Biochemist: What surface of the target does the binder cover?

Structural biologist: Mainly two helices and a neighbouring loop on the MPN domain of the UPF0758 protein lpl2409, from Legionella pneumophila. The patch mixes hydrophobic side chains with charged ones. Every structure and binding outcome here is computed, and nothing has been measured.

Biochemist: The target sequence is: RLSNTQQTYAFLKKRLRDYKNETFAALFLDNQHRIIAYEELFSGTINTATVYPRPIVERVLQLNAAALILAHNHPSGLSDASQQDLAITERIRDALDLVDARLLDHIVIGDNEVYSIFAENKWA

The starting binder, an 89-residue minibinder, is: ESEEEFEEELRRTVRKAVFFILKTGDEEFFKNPDSFLKFYKLAASRLRDKYISKGSEYLSEEEIDEKAEERAEKLYEEIKKELEELKKQ

Predicted structure:
């Protein structure tokens, strides 16, 4: 069980940092924010044409998840979020709202740093 | 009645999700009735868990499963008709 932000970052860095391709993953959480599952959902170029909300919504329903944390790495090592990362985040948040699941954050993993989209962009 | 509220909320939830998914360009989801039925059943199971957590003791998993195919088929046809009407406009 991840009990704080730093444990979450460490978990995600361990899983994603060293991949050579962009890998898009989700932590599926219960109502108490315990990890139900960690899944790597898409790999390769990550954009709005390759990241679909439907598979994510289907997994939320299958796992009966209450919340999600999204994550992906940048093989470049830079952790800044792109405009496409922001667009993907918004689309997925809107889809999750329809099934009463809460998107808690989207974390971008670089070599040494992580970037929290919600913390850095006043995401509502 | 609790069952009536459950069905109405389930239909509303599934309908909203289908139209959202279609707006993203993912038309494959709705073209397959079996995929829709699977989605409907998952949404039903999740909504039942929500109702039970709020103290609703009358929602039988067996009864929901038994009615799911018929109710899903009805909703599927309703959405199909609605999409056809929108295309005429």
């Amino acid at each position: 069980r991840l009990s704080n932000t730093q444990q979450t970052y460490a978990f995600l860095k361990k899983r994603l940092r060293d991949y050579k391709n962009e890998t898009f993953a989700a932590l599926f959480l219960d109502n108490q924010h315990r990890i139900i599952a960690y899944e790597e959902l898409f790999s390769g170029t990550i954009n709005t044409a390759t990241v679909y909300p439907r598979p994510i919504v289907e997994r939320v329903l299958q796992l009966n998840a209450a919340a999600l944390i999204l994550a992906h790495n940048h093989p470049s090592g830079l952790s800044d979020a792109s405009q496409q990362d922001l667009a993907i985040t918004e689309r997925i948040r809107d889809a999750l709202d329809l099934v009463d699941a809460r998107l808690l954050d989207h974390i971008v993993i670089g070599d040494n740093e992580v970037y929290s989209i919600f913390a850095e962009n006043k995401w509502a | 009645e609790s069952e009536e509220e459950f069905e109405e909320e389930l239909r509303r939830t599934v309908r909203k999700a289908v139209f959202f998914i279609l707006k993203t360009g993912d038309e494959e989801f709705f073209k397959n009735p079996d995929s829709f039925l699977k989605f409907y059943k998952l949404a039903a199971s999740r909504l039942r868990d929500k109702y039970i957590s709020k103290g609703s003791e009358y929602l039988s998993e067996e009864e929901i499963d038994e009615k799911a195919e018929e109710r899903a088929e009805k909703l599927y046809e309703e959405i199909k008709k609605e999409l056809e009407e929108l295309k005429k406009q």

Each variant is compared with the parent, the best design so far. What happens with arginine in place of the binder's Asp49?

Structural biologist: Computed binding goes up. Asp49, on the third helix, hydrogen-bonds to the target's Asn64, whereas arginine rests against that residue without the bond. The gain may come from the longer side chain, or from removing a negative charge near the target's Asp100. This variant becomes the parent.

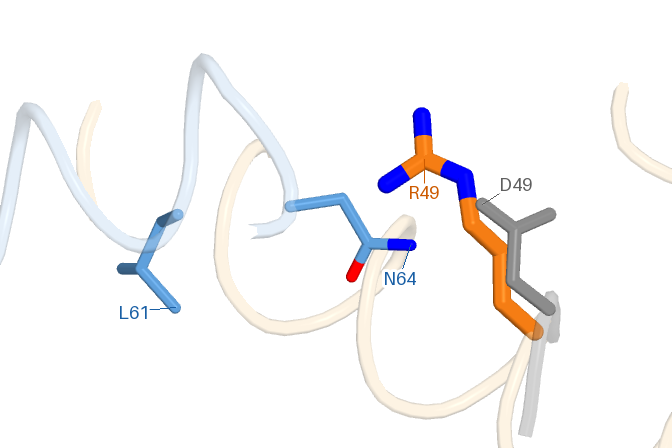
Arginine in place of Asp49 beside Leu61 and Asn64, with the old side chain gray, the new one orange and the target's residues blue. Each close-up shows one of several predicted models, with close polar atoms joined by dashes; the text counts only contacts that most of the models share.

Biochemist: And glutamate in place of Asp26?

Structural biologist: It scores about level with the parent, which stays. Asp26 sits in a binder loop, touching the target's Arg54 and forming a salt bridge with it. Glutamate keeps the charge and both interactions, so the extra methylene seems tolerable here.

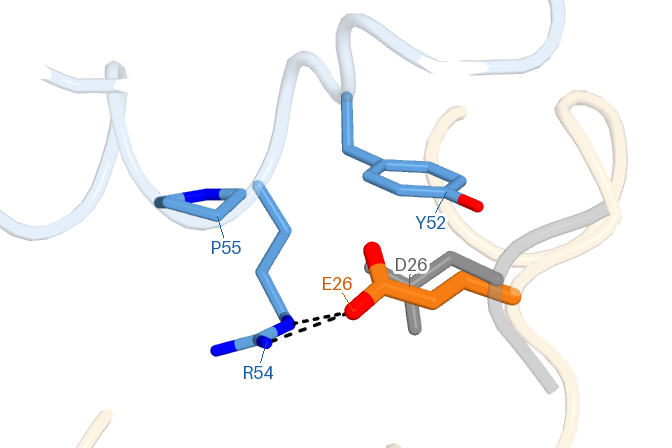
Glutamate in place of Asp26, with the target's Tyr52, Arg54 and Pro55.

Biochemist: What about glutamine in place of Phe20, tyrosine in place of Phe29 and histidine in place of Leu42?

Structural biologist: That is a much poorer predicted binder, with no reliable placement on the target. In the parent, Phe20 on the first helix covers the target's Pro53, Arg91, Asp94, Ala95 and Leu98. The binder's Phe29 lies against Arg54, and its Leu42 against Leu61 and Gln62. All three edits add polarity at nonpolar contacts, a plausible cause, but none can be singled out.

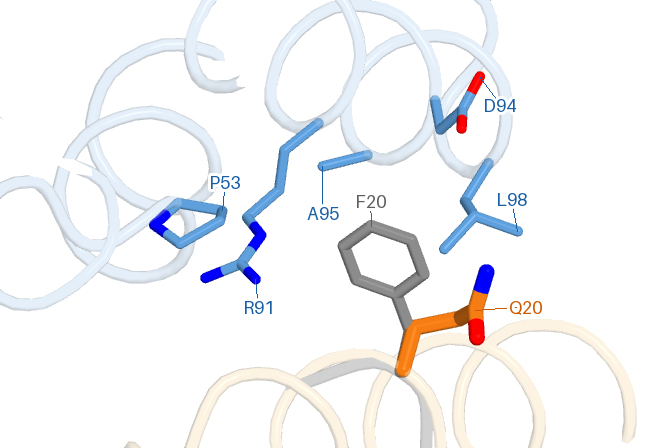
Glutamine in place of Phe20, laid onto the parent's pose near the target's Pro53, Arg91, Asp94, Ala95 and Leu98.

Biochemist: How does glutamine in place of Asp26 fare?

Structural biologist: Computed binding goes down sharply. Glutamine still touches the target's Arg54 and also meets Tyr52, but the salt bridge is gone. Since the similarly sized glutamate holds level on this parent, the negative charge is probably what counts.

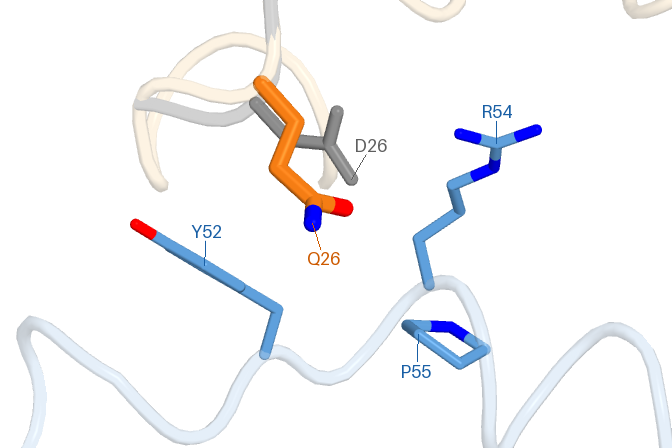
Glutamine in place of Asp26, with the target's Tyr52, Arg54 and Pro55.

Biochemist: Take aspartate in place of Phe20, glutamate in place of Lys38 and isoleucine in place of Lys50.

Structural biologist: The variant scores far below the parent, and its position on the target is uncertain. Aspartate would put a negative charge on a largely hydrophobic patch, next to the target's Asp94. Isoleucine cannot keep Lys50's salt bridge to the target's Asp100, while Lys38 only grazes the target's Gln62 to begin with. The first two losses look costlier, though the edits are not separated.

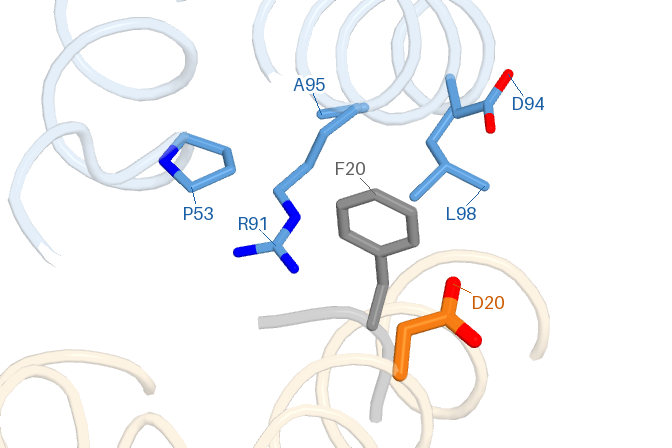
Aspartate in place of Phe20, laid onto the parent's pose near the target's Pro53, Arg91, Asp94, Ala95 and Leu98.

Biochemist: What does methionine in place of Ala17 do?

Structural biologist: Computed binding is essentially unchanged. Alanine, on the first helix, just brushes the target's Leu98, and methionine reaches both Leu98 and Val57. The added contact brings no evident gain, so the parent keeps alanine.

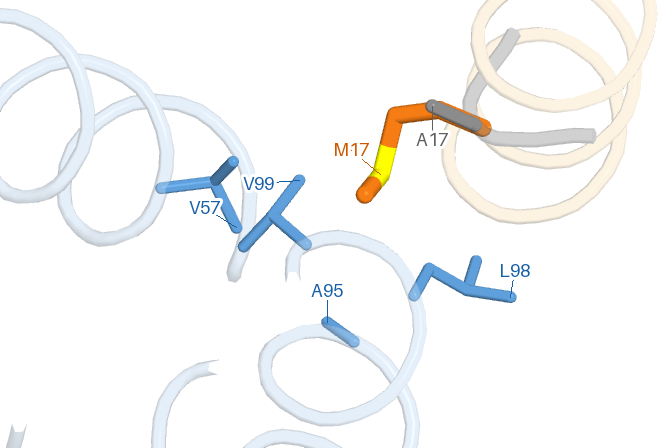
Methionine in place of Ala17, with the target's Val57, Ala95, Leu98 and Val99.

Biochemist: Suppose we have leucine in place of Ala43, tryptophan in place of Arg46 and methionine in place of Arg49.

Structural biologist: This is a better predicted binder, and all three edits carry forward into the new parent. Leucine settles against the target's Leu61, which alanine hardly reaches. Arg46 touches Leu61 too, and hydrogen-bonds to Asn64 and the backbone of Ala65, Val99 and Asp100. Tryptophan keeps only the bond to Val99, but lays its ring against Leu61, Val99 and Asp100.

Met49 has no consistent partner on the target, and the binder's Phe39 loses touch with Leu61. Burying more nonpolar surface may outweigh the lost hydrogen bonds, but the credit belongs to the set.

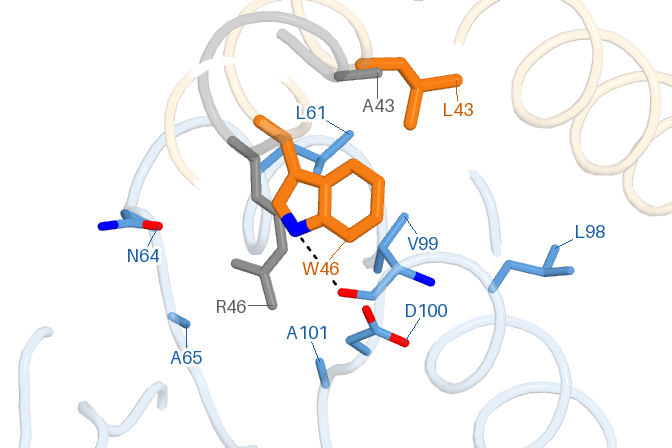
Tryptophan in place of Arg46 and leucine in place of Ala43, with the target's Leu61, Asn64, Ala65, Leu98, Val99, Asp100 and Ala101.

Biochemist: On that parent, what about histidine in place of Phe20, glutamate in place of Asp26 and arginine in place of Met49?

Structural biologist: It scores roughly the same, so the parent stands. Histidine keeps phenylalanine's contacts with the target's Asp94, Ala95 and Leu98, loses Pro53, and hydrogen-bonds to the backbone of Arg91. Glutamate preserves the contacts with Tyr52 and Arg54, salt bridge included. Unlike methionine, Arg49 engages the target, hydrogen-bonding to Asn64 and the backbone of Leu61. A level total could conceal gains and losses.

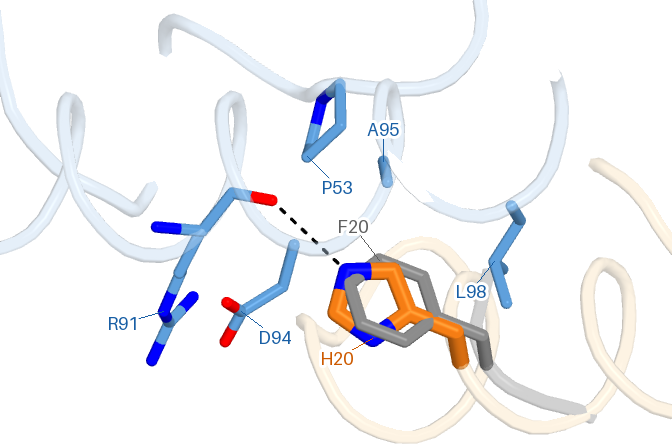
Histidine in place of Phe20, with the target's Pro53, Arg91, Asp94, Ala95 and Leu98.

Biochemist: And glutamate in place of Asp26 by itself, on this parent?

Structural biologist: Computed binding goes down steeply, and the model finds no trustworthy way to seat the binder. The parent's contacts with the target's Tyr52 and Arg54 don't explain this, since glutamate can make them too. Both variants that tolerate glutamate have arginine at binder position 49, so the tolerance may depend on support elsewhere.

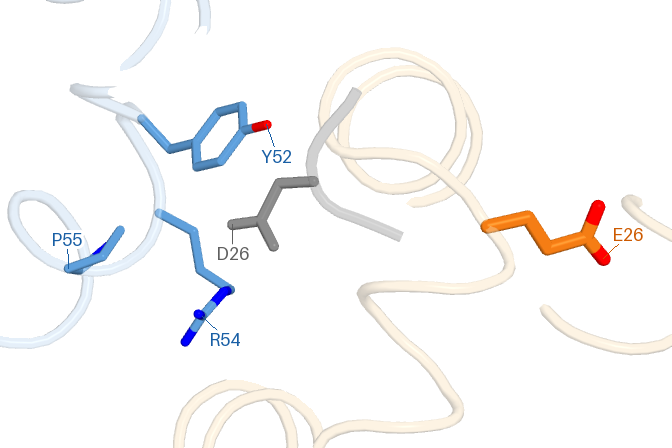
Glutamate in place of Asp26, laid onto the parent's pose near the target's Tyr52, Arg54 and Pro55.

Biochemist: What comes of serine in place of Thr24, serine in place of Asp26 and methionine in place of Phe39?

Structural biologist: A far poorer predicted binder. Thr24, on the first helix, fits against the target's Pro53 and Arg91, and its backbone hydrogen-bonds to Arg91. Serine loses that bond and only skims both residues. Ser26 gives up Arg54 altogether and scarcely reaches Tyr52, while Met39 keeps phenylalanine's contact with the target's Glu58. The lost contacts point toward the serines, without clearing methionine.

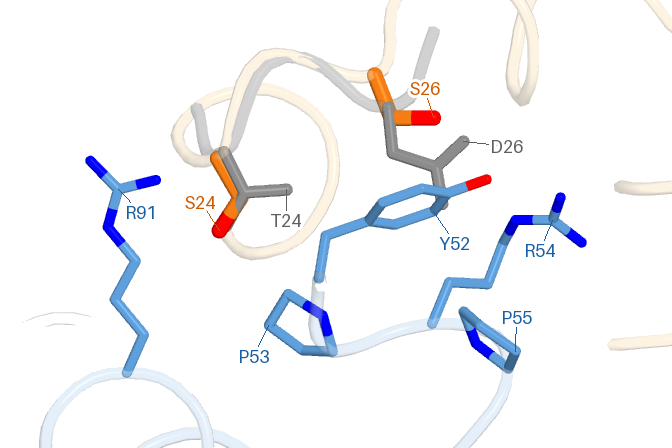
Serine in place of both Thr24 and Asp26, with the target's Tyr52, Pro53, Arg54, Pro55 and Arg91.

Biochemist: How about histidine in place of Phe20 alone?

Structural biologist: It scores far below the parent, with no dependable docking. Histidine is smaller and more polar, and probably covers the target's Pro53, Ala95 and Leu98 less well. So this edit and glutamate at 26 each do badly alone, yet hold level together alongside Arg49. The arginine's hydrogen bonds may compensate, but no variant isolates it on this parent.

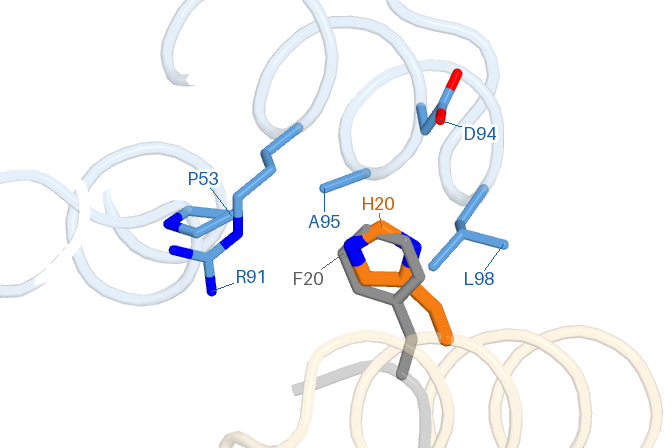
Histidine in place of Phe20 as a single edit, with the target's Pro53, Arg91, Asp94, Ala95 and Leu98.

Biochemist: What happens with asparagine in place of Thr24?

Structural biologist: Computed binding goes down a long way, and the modelled arrangement becomes unreliable. Asparagine could in principle keep the backbone bond to the target's Arg91, so I suspect the side chain. Threonine's compact, branched shape and methyl group may suit Pro53 and Arg91 better than a polar amide does, which also fits serine's looser contact.

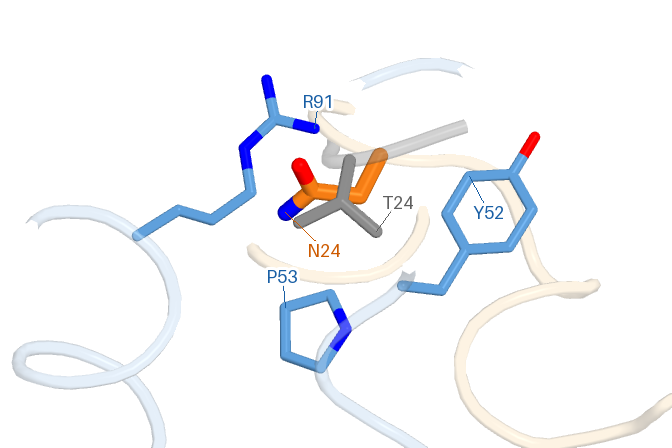
Asparagine in place of Thr24, laid onto the parent's pose near the target's Tyr52, Pro53 and Arg91.

Biochemist: Consider glutamine in place of Phe20, leucine in place of Asp26 and alanine in place of Leu43.

Structural biologist: That makes a much poorer predicted binder, which the model cannot place with confidence. The edits remove the ring over the target's Leu98, the charge paired with Arg54, and most of a side chain that meets Leu61. Positions 20 and 26 are each sensitive alone, so this says little about Leu43.

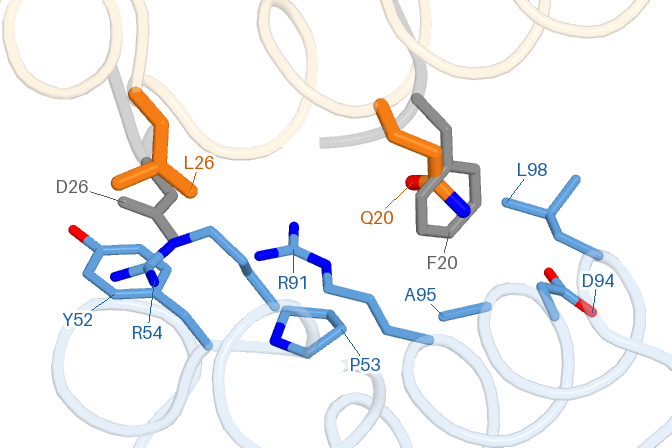
Glutamine in place of Phe20 and leucine in place of Asp26, laid onto the parent's pose near the target's Tyr52, Pro53, Arg54, Arg91, Asp94, Ala95 and Leu98.

Biochemist: And methionine in place of Ala17, now on the parent with Trp46?

Structural biologist: Again it scores about even. Methionine makes fuller contact with the target's Leu98 than alanine does, this time without Val57. There seems to be room but no reward for filling it, and alanine stays.

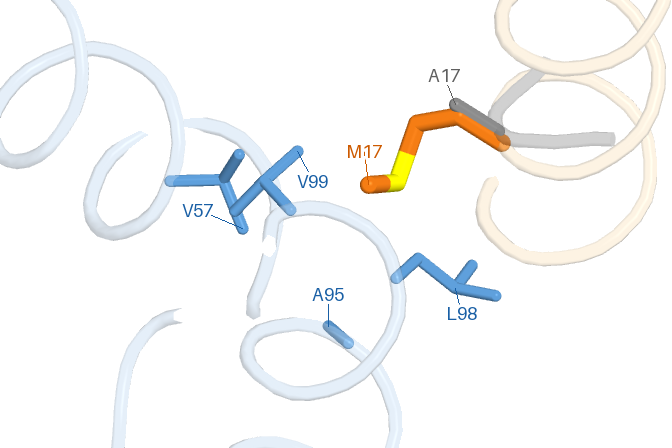
Methionine in place of Ala17, with the target's Val57, Ala95, Leu98 and Val99.

Biochemist: What of serine in place of Phe29, phenylalanine in place of Leu42 and glutamate in place of Lys50?

Structural biologist: The variant scores far below the parent and has no convincing bound arrangement. Serine removes the second helix's ring from the target's Arg54. Phenylalanine may crowd the spot where leucine meets Glu58, Leu61 and Gln62, and glutamate would repel the target's Asp100, which lysine attracts. Any of these could be responsible.

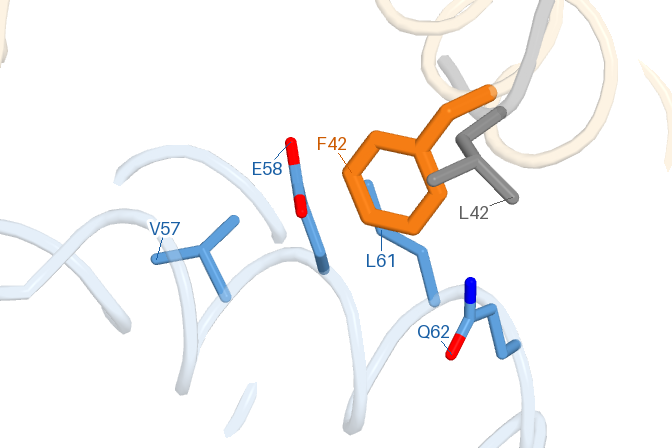
Phenylalanine in place of Leu42, laid onto the parent's pose near the target's Val57, Glu58, Leu61 and Gln62.

Biochemist: And leucine in place of Phe39?

Structural biologist: Computed binding goes down heavily, leaving the binder's placement in doubt. Phe39, on the third helix, touches only the target's Glu58 in this parent, which hardly explains so large a drop. The ring may also brace the binder's own helices.

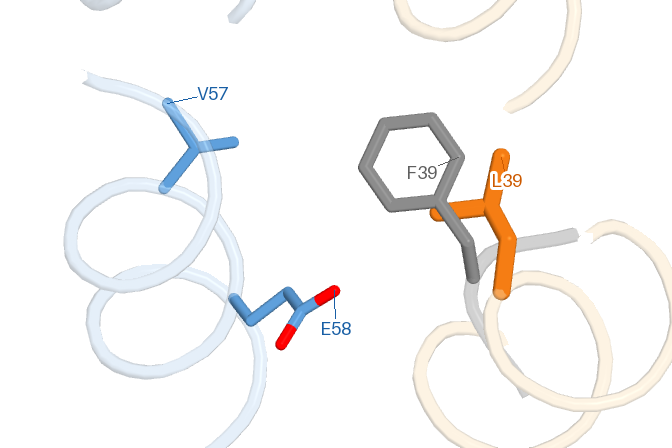
Leucine in place of Phe39, with the target's Val57 and Glu58.

Biochemist: Which design is best overall?

Structural biologist: The one with leucine in place of Ala43, tryptophan in place of Arg46 and methionine in place of the original Asp49. It is a better predicted binder than the start, with a confidently modelled interface.

Its sequence is: ESEEEFEEELRRTVRKAVFFILKTGDEEFFKNPDSFLKFYKLLASWLRMKYISKGSEYLSEEEIDEKAEERAEKLYEEIKKELEELKKQ

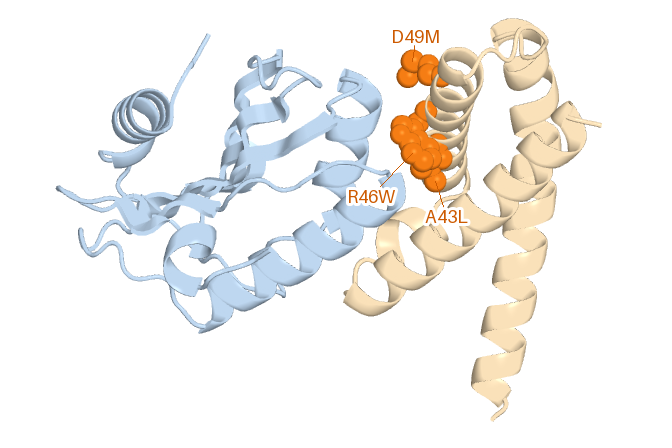
The whole final complex, with the target pale blue, the binder pale orange and the side chains that differ from the start as orange spheres.

Biochemist: So what does this target want from a binder?

Structural biologist: The predictions favor phenylalanine at binder position 20, over the target's Pro53, Ala95 and Leu98, and threonine at 24, against Pro53 and Arg91. They favor a negative charge at 26 facing the target's Arg54, most dependably aspartate, and keeping phenylalanine at 39.

Around the target's Leu61 and Val99, they favor large hydrophobic side chains, with Leu43 and Trp46 supported as part of a set. The binder's Phe29 on Arg54, Leu42 on Leu61 and Lys50 paired with Asp100 look worth keeping, though none is changed alone. Lys16 on Leu98 and Ile21 on Arg54 also contribute contacts but are never varied. Position 49 can be methionine, and arginine there is preferred to aspartate, while extra bulk at 17 gains nothing evident.

The predictions argue against polar replacements at 20, a neutral residue at 26, and swapping out Thr24 or Phe39. They also caution against assuming that an edit tolerated in one design will be tolerated in another.